The target is a transcriptional repressor from Paenibacillus, possibly a single domain of it: MDSRMEQALTKLKATGVRMTPQRHAILAYLLNTMTHPTADEIYKALAPRYPSMSVATVYNNLKVYIELGLVREMTYGDHSSRFDADMSDHYHALCEECGKLVDFAYKPLNDLEITAGVETGFLIKSHRVEVYGLCTDCAAVRQV

The starting design was a 72-residue minibinder: MRVLVDGVEVAHEVVDEGDYEFHVFRFDFDGKTYDANVMIPKNGKEPWPSVVEVDDDDPNRNSPASDLVRLQ

Co-folded model of the target and the binder:
Amino acid sequence: MDSRMEQALTKLKATGVRMTPQRHAILAYLLNTMTHPTADEIYKALAPRYPSMSVATVYNNLKVYIELGLVREMTYGDHSSRFDADMSDHYHALCEECGKLVDFAYKPLNDLEITAGVETGFLIKSHRVEVYGLCTDCAAVRQV
Amino acid sequence: MRVLVDGVEVAHEVVDEGDYEFHVFRFDFDGKTYDANVMIPKNGKEPWPSVVEVDDDDPNRNSPASDLVRLQ
């Protein structure tokens, strides 16, 4: 049994969320994906198994997961939001043209939170780093 | 597993979700349709029942029918 799913279910149960097969399937999809899907992409992936499920159902479940800190919403400009159940990912490259969001590895920024806390007086809990540019596909189009 | 609503056994569907098996019992109450969902972990941990109104997109809505559902 996946420990990430078990931890998420424990948190959901503690908060009184009503569990259904569709709601479970949305979270399972996000925990197992290697991508950062939009709500529409999640809906399209699950609709064959759950024909009565609506896009509104997907959005409403994502809102609950975001509120509980199980899912992160990532939005750039007027592109559709993308969702990620891996709360440990702090480093993303975002395509300014198409909105594609890709993970990248980088050395830890160990003193970033310390510096921010000293300068602002905040109790710093986390950080996220995004870099912006063009994905491979969009960059190739511009160079043709 | 059986679910009784007002002493009447209700329809039963089983949905396999990997490490979990959902037993879904659909019934009518007070002019509305509900699902009693019982999530059963395959590792032997305790089942987790939930009652929701069918087609209600609010994941936090308490169902007035919850008190009518008994697991056996």

The site centered on the target's N-terminal helices, which carry Leu9, Leu12, Pro21 and His24, and the loop between them, from Gly16 to Thr20. Target Arg49, Tyr50 and Val64 extended it. Every structure and binding outcome here was computed, and none was measured. A script chose the mutations, all in the binder, and applied each set to the current lead, the best design so far.

## Variant 1: positions 51, 61 and 62

The first variant combined p.Val51Ala, p.Arg61Lys and p.Asn62Ser. Loop residue Asn62 had hydrogen-bonded to target Arg18, which the other two only grazed. Predicted affinity turned out higher, and this became the current lead.

Binder Ser62 and Asn60 now made backbone-to-backbone hydrogen bonds with target Gly16 and Arg18, respectively, and Asn60 also reached target Arg23 and Val64. This pairing of loops probably outweighed the contacts lost elsewhere.

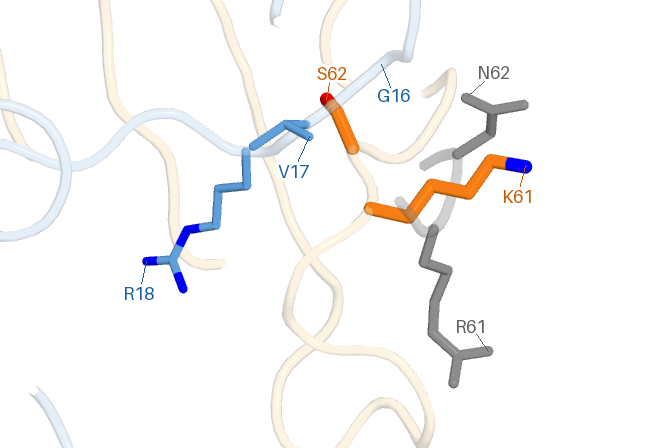
p.Asn62Ser and p.Arg61Lys near target Gly16 and Arg18, with the old binder overlaid on the new pose, old side chains gray, new ones orange and target residues blue. These views use one predicted model apiece and draw its polar contacts as dashes; the discussion ignores those that don't recur across predictions.

## Variant 2: positions 19, 37 and 45

Next came p.Asp19Val, p.Asn37Pro and p.Lys45Arg. The old residues had met target Met1, Thr20 and Glu6, respectively, the last through a salt bridge. The variant was predicted to be a far worse binder than the current lead.

It could not be placed reliably on the target. Proline lacks a backbone NH and may have disrupted strand 4.

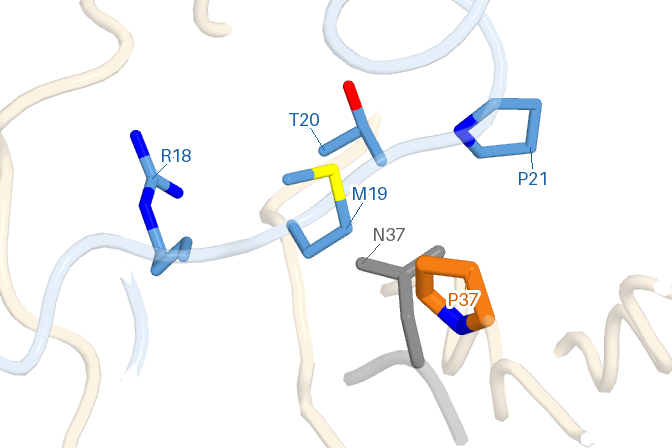
p.Asn37Pro beside target Met19 and Thr20.

## Variant 3: positions 20 and 35

Here p.Tyr20Gln accompanied p.Asp35Ala. Tyr20, on strand 3, had nestled among target Met1, Met5, Leu9 and His24, while Asp35 skimmed target Arg18. Think of this pair as a large downgrade to predicted binding.

No dependable bound structure emerged. Glutamine was probably a poor substitute for a ring covering mostly hydrophobic surface.

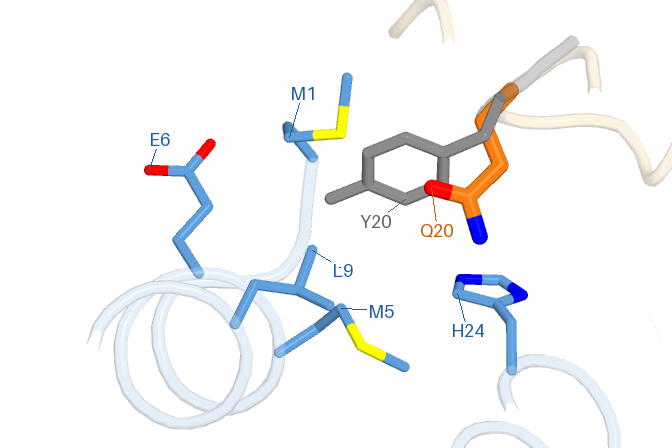
p.Tyr20Gln, overlaid on the earlier pose, among target Met1, Met5, Leu9 and His24.

## Variant 4: positions 15 and 22

The binder was altered by p.Val15Ile and p.Phe22Ala. Both old residues had rested on target Pro21, and Phe22, on strand 3, also covered target Met19, Thr20 and His24. The modelled grip loosened sharply.

The binder's placement became uncertain. Removing the ring plausibly left a hole in the middle of the interface.

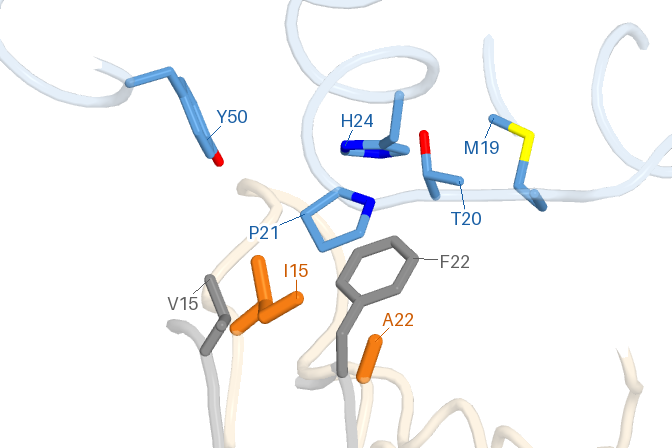
p.Phe22Ala and p.Val15Ile, overlaid on the earlier pose, near target Pro21 and His24.

## Variant 5: positions 22, 60 and 61

This variant joined p.Phe22Glu to p.Asn60His and p.Lys61Arg. Phe22 had covered the target's Pro21 patch, binder Asn60 had held target Arg18, Arg23 and Val64, and Lys61 had made little contact. Predicted affinity came out far lower.

There was no convincing complex to inspect. Burying a charge in place of Phe22 would likely be costly, though the loop mutations may have contributed.

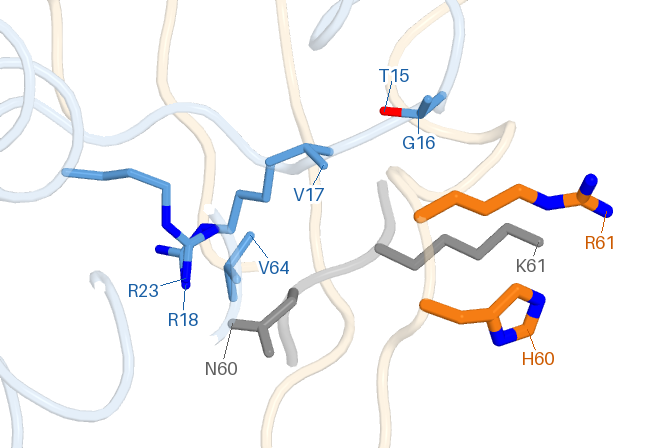
p.Asn60His and p.Lys61Arg, overlaid on the earlier pose, near target Arg18, Arg23 and Val64.

## Variant 6: positions 42 and 60

Two loops changed, through p.Lys42Trp and p.Asn60Leu. Lys42 had brushed target Met1, and binder Asn60 had hydrogen-bonded to target Arg18 and Arg23. The result was a worse predicted binder than the current lead.

Leu60 kept the backbone bond and the contact with target Val64, but its nonpolar side chain could not bond to Arg23, a likely cost. Trp42 found no lasting partner, and some packing against target Met1 and Met5 disappeared.

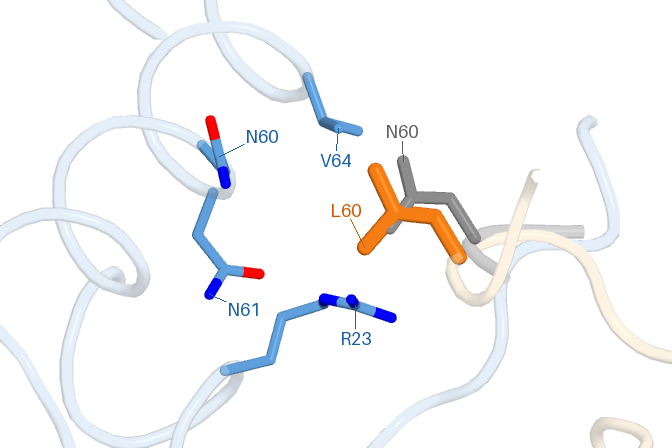
Binder p.Asn60Leu near target Arg23 and Val64.

## Variant 7: positions 17 and 41

The mutations were p.Glu17Ser and p.Pro41Ile. Glu17, on strand 2, had lain against target His24 and Ala25, with a salt bridge to Arg49 and a hydrogen bond to Tyr50. Pro41 had scarcely reached target Met1. Count this as a downgrade to computed binding.

Ser17 bonded to target His24 but was apparently too short to reach Tyr50. Binder residues 19, 20 and 43 also let go of target Met1.

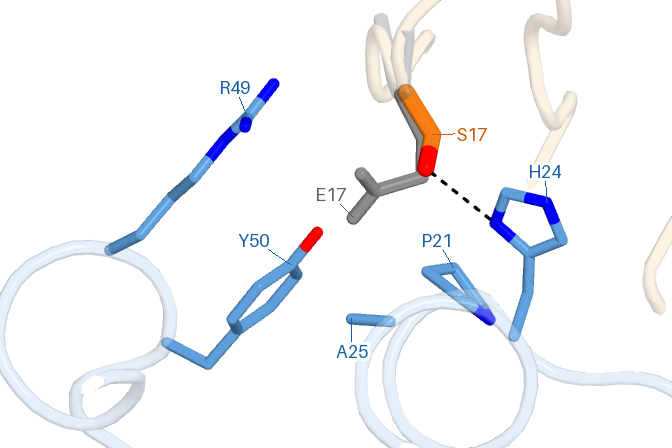
p.Glu17Ser beside target His24, Arg49 and Tyr50.

## Variant 8: positions 17, 22 and 61

The binder received p.Glu17Ile, p.Phe22Leu and p.Lys61Arg, replacing the polar partner of target Arg49 and Tyr50, the ring over target Pro21, and a peripheral lysine. Its predicted grip weakened greatly.

No binding mode could be trusted. Isoleucine cannot supply the polar bonds, and leucine, although hydrophobic, may not match a flat ring.

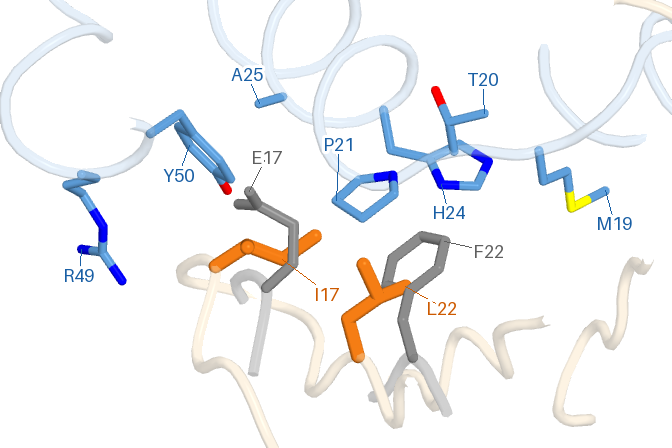
p.Glu17Ile and p.Phe22Leu near target Pro21, His24 and Tyr50.

## Variant 9: positions 17, 22 and 37

This set comprised p.Glu17Ala, p.Phe22Gln and p.Asn37Gln. Glu17 had engaged target Arg49 and Tyr50, while Phe22 and Asn37 shared target Thr20. Computed affinity turned out much lower.

The complex was poorly defined, as in each earlier variant lacking Phe22. That pattern implicated the ring, although it never changed alone.

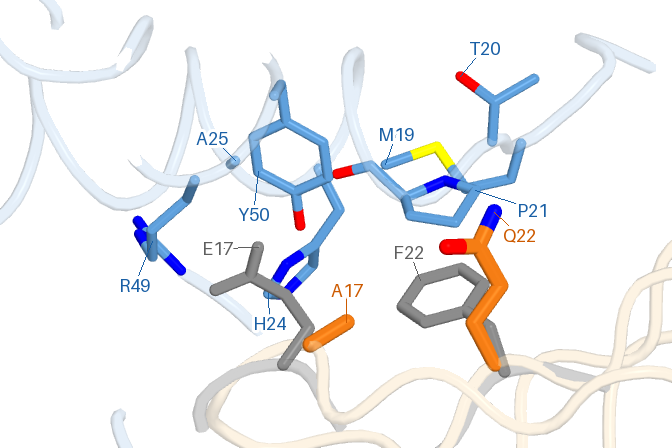
p.Glu17Ala and p.Phe22Gln, overlaid on the earlier pose, near target Thr20, His24 and Tyr50.

## Variant 10: positions 17 and 59

With p.Glu17Gln and p.Pro59Gln, neutral amides replaced the salt-bridge partner of target Arg49 and a loop proline that grazed target Arg18. The variant was predicted to bind better than the current lead and took its place.

Gln17 hydrogen-bonded to target His24, Tyr50 and the Pro21 backbone. Gln59 made a backbone hydrogen bond to target Arg18, and binder Asn60 bonded to the target's own Asn60. An amide both donates and accepts hydrogen bonds, which may have suited position 17 better than a charge.

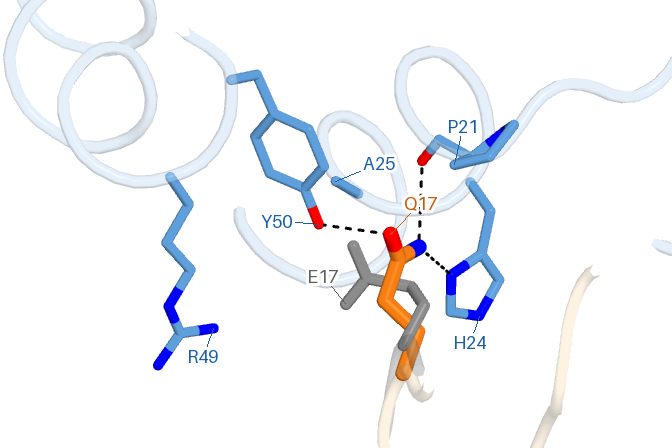
p.Glu17Gln among target Pro21, His24 and Tyr50.

## Variant 11: positions 37, 45 and 51

Then came p.Asn37Ile, p.Lys45Gln and p.Ala51Gln. Asn37 had sat against target Met19 and Thr20, Lys45 had paired with target Glu6, and Ala51 had skimmed target Arg18. Think of the trio as a major downgrade to expected binding.

Without a reliable bound structure, the cause stayed unclear. Losing polarity at 37 and losing the charge at 45 were both candidates.

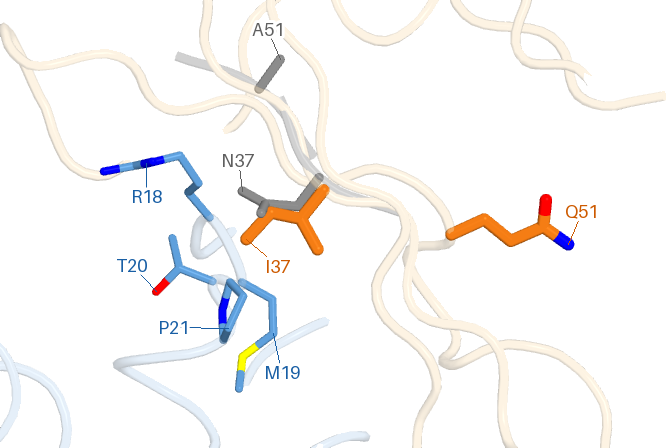
p.Asn37Ile and p.Ala51Gln, overlaid on the earlier pose, near target Arg18, Met19 and Thr20.

## Variant 12: positions 52, 61 and 62

The binder was altered by p.Val52Arg, p.Lys61Arg and p.Ser62Pro. Val52, on strand 5, had leaned on target Arg18, Lys61 had brushed it, and Ser62 had bonded to the target's Gly16 backbone. The modelled grip became far looser.

Arg52 put a positive charge beside target Arg18, and Pro62 lost the backbone bond. Repulsion and proline's missing NH could both have mattered.

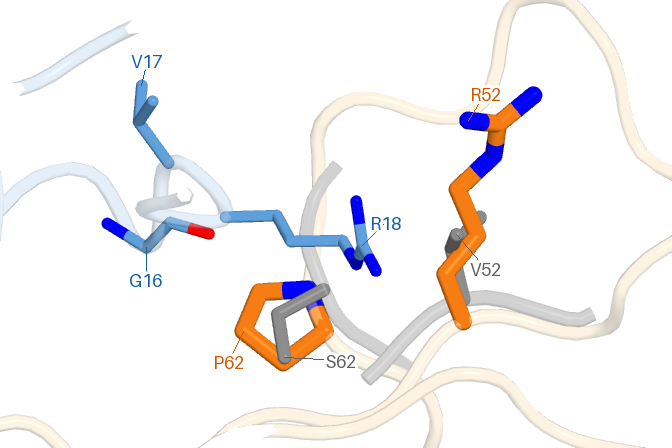
p.Ser62Pro and p.Val52Arg beside target Gly16 and Arg18.

## Variant 13: positions 17, 37 and 39

This variant carried p.Gln17Asn, p.Asn37Asp and p.Met39Leu. Gln17 had bonded to target Pro21, His24 and Tyr50. On strand 4, Asn37 had touched target Met19 and Thr20, and Met39 had touched target Leu9. Predicted affinity turned out higher, making this the current lead.

Asn17 preserved those hydrogen bonds, Leu39 still met target Leu9, and Asp37 added a salt bridge to target Arg18. That charge pairing plausibly helped, though its effect was not isolated.

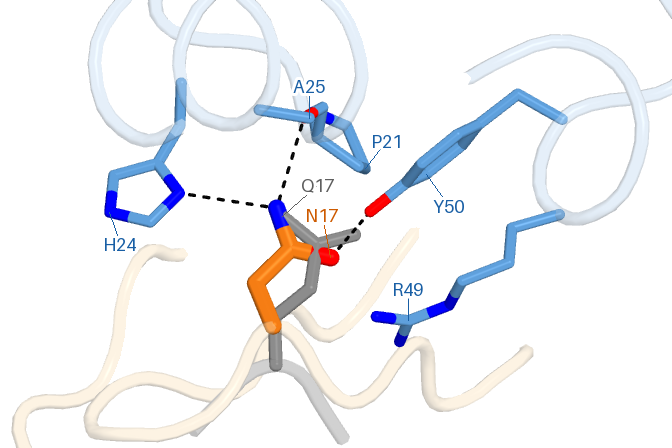
p.Gln17Asn among target Pro21, His24 and Tyr50.

## Variant 14: positions 17, 19 and 42

Here p.Asn17Leu replaced the amide bonded to target Pro21, His24 and Tyr50, while p.Asp19Pro and p.Lys42Val changed loop residues beside target Met1. The variant was a far worse predicted binder than the current lead.

Leu17 touched target Pro21 and His24 without hydrogen-bonding, and neither loop residue kept steady contact. Packing alone probably could not replace the polar network.

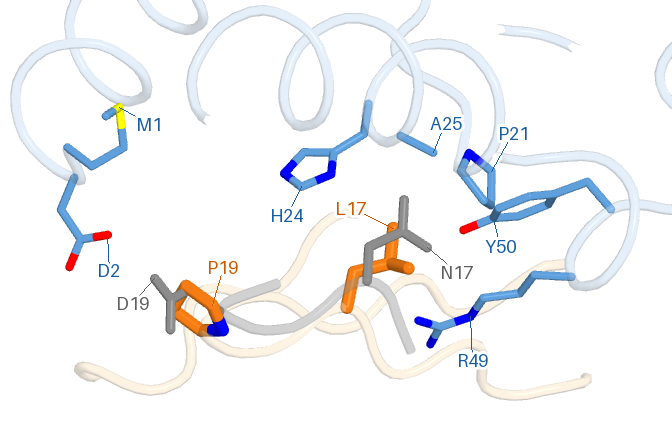
p.Asn17Leu and p.Asp19Pro near target Met1, Pro21 and His24.

## Variant 15: positions 59, 61 and 62

One loop took p.Gln59Met, p.Lys61Glu and p.Ser62Ala. Gln59 and Lys61 had only grazed the target, while Ser62 had bonded to its Gly16. Consider this a downgrade to predicted binding.

Met59 reached target Val64 and Glu67, and Ala62 kept the backbone bond. However, binder Asn60 lost its hydrogen bonds to target Arg18 and Arg23, which likely outweighed the new packing.

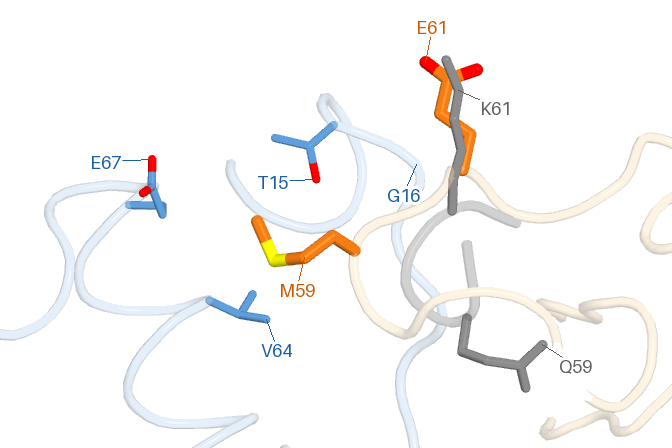
p.Gln59Met and p.Lys61Glu near target Gly16, Val64 and Glu67, with the old binder overlaid on the new pose.

## Variant 16: positions 52, 61 and 62

The binder received p.Val52Tyr, p.Lys61Leu and p.Ser62Tyr, all at positions facing target Gly16 or Arg18. Its computed grip loosened greatly.

Tyr52 still rested on target Arg18, and Tyr62 still bonded to target Gly16, but other residues lost packing against target Val17, Met19 and Val64. The bulky rings may have shifted the binder, though the contacts did not fully explain so large a drop.

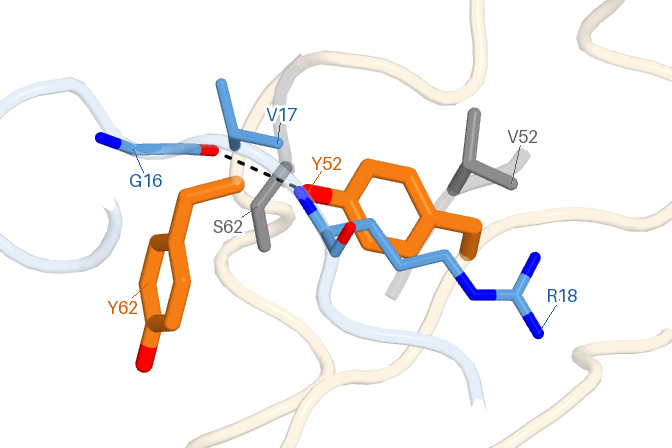
p.Ser62Tyr and p.Val52Tyr beside target Gly16, Val17 and Arg18.

## The resulting design

Variant 13 was the best overall, with far better predicted binding than the start: MRVLVDGVEVAHEVVDNGDYEFHVFRFDFDGKTYDADVLIPKNGKEPWPSAVEVDDDDQNKSSPASDLVRLQ

It carried p.Glu17Asn, p.Asn37Asp, p.Met39Leu, p.Val51Ala, p.Pro59Gln, p.Arg61Lys and p.Asn62Ser, accumulated through variants 1, 10 and 13.

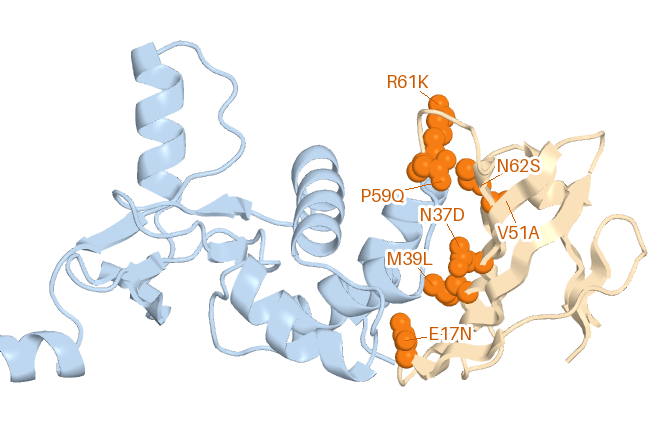
The final complex, with the target pale blue, the binder pale orange and side chains that differ from the start as orange spheres.

## What the predictions favored

Mutations always came in groups, so these preferences are inferences. The predictions favored an aromatic center, with binder Tyr20 and Phe22 covering the target's N-terminal helices. Binder Trp48, never mutated, and a hydrophobic residue at 39 added packing around target Leu9.

Around that center, they favored an amide at binder position 17 for target Pro21, His24 and Tyr50, and aspartate at 37 opposite target Arg18. Binder Lys45 paired with target Glu6 in every lead. Binder Asn60 and a small residue at 62, preferably serine, secured the backbone of the target's loop.

The predictions argued against removing either central ring, placing nonpolar side chains at 17 or 60, and introducing proline at 19, 37 or 62. Beside the target's Gly16 and Arg18, they also disfavored positive charge at binder position 52 and bulky rings at 52 and 62.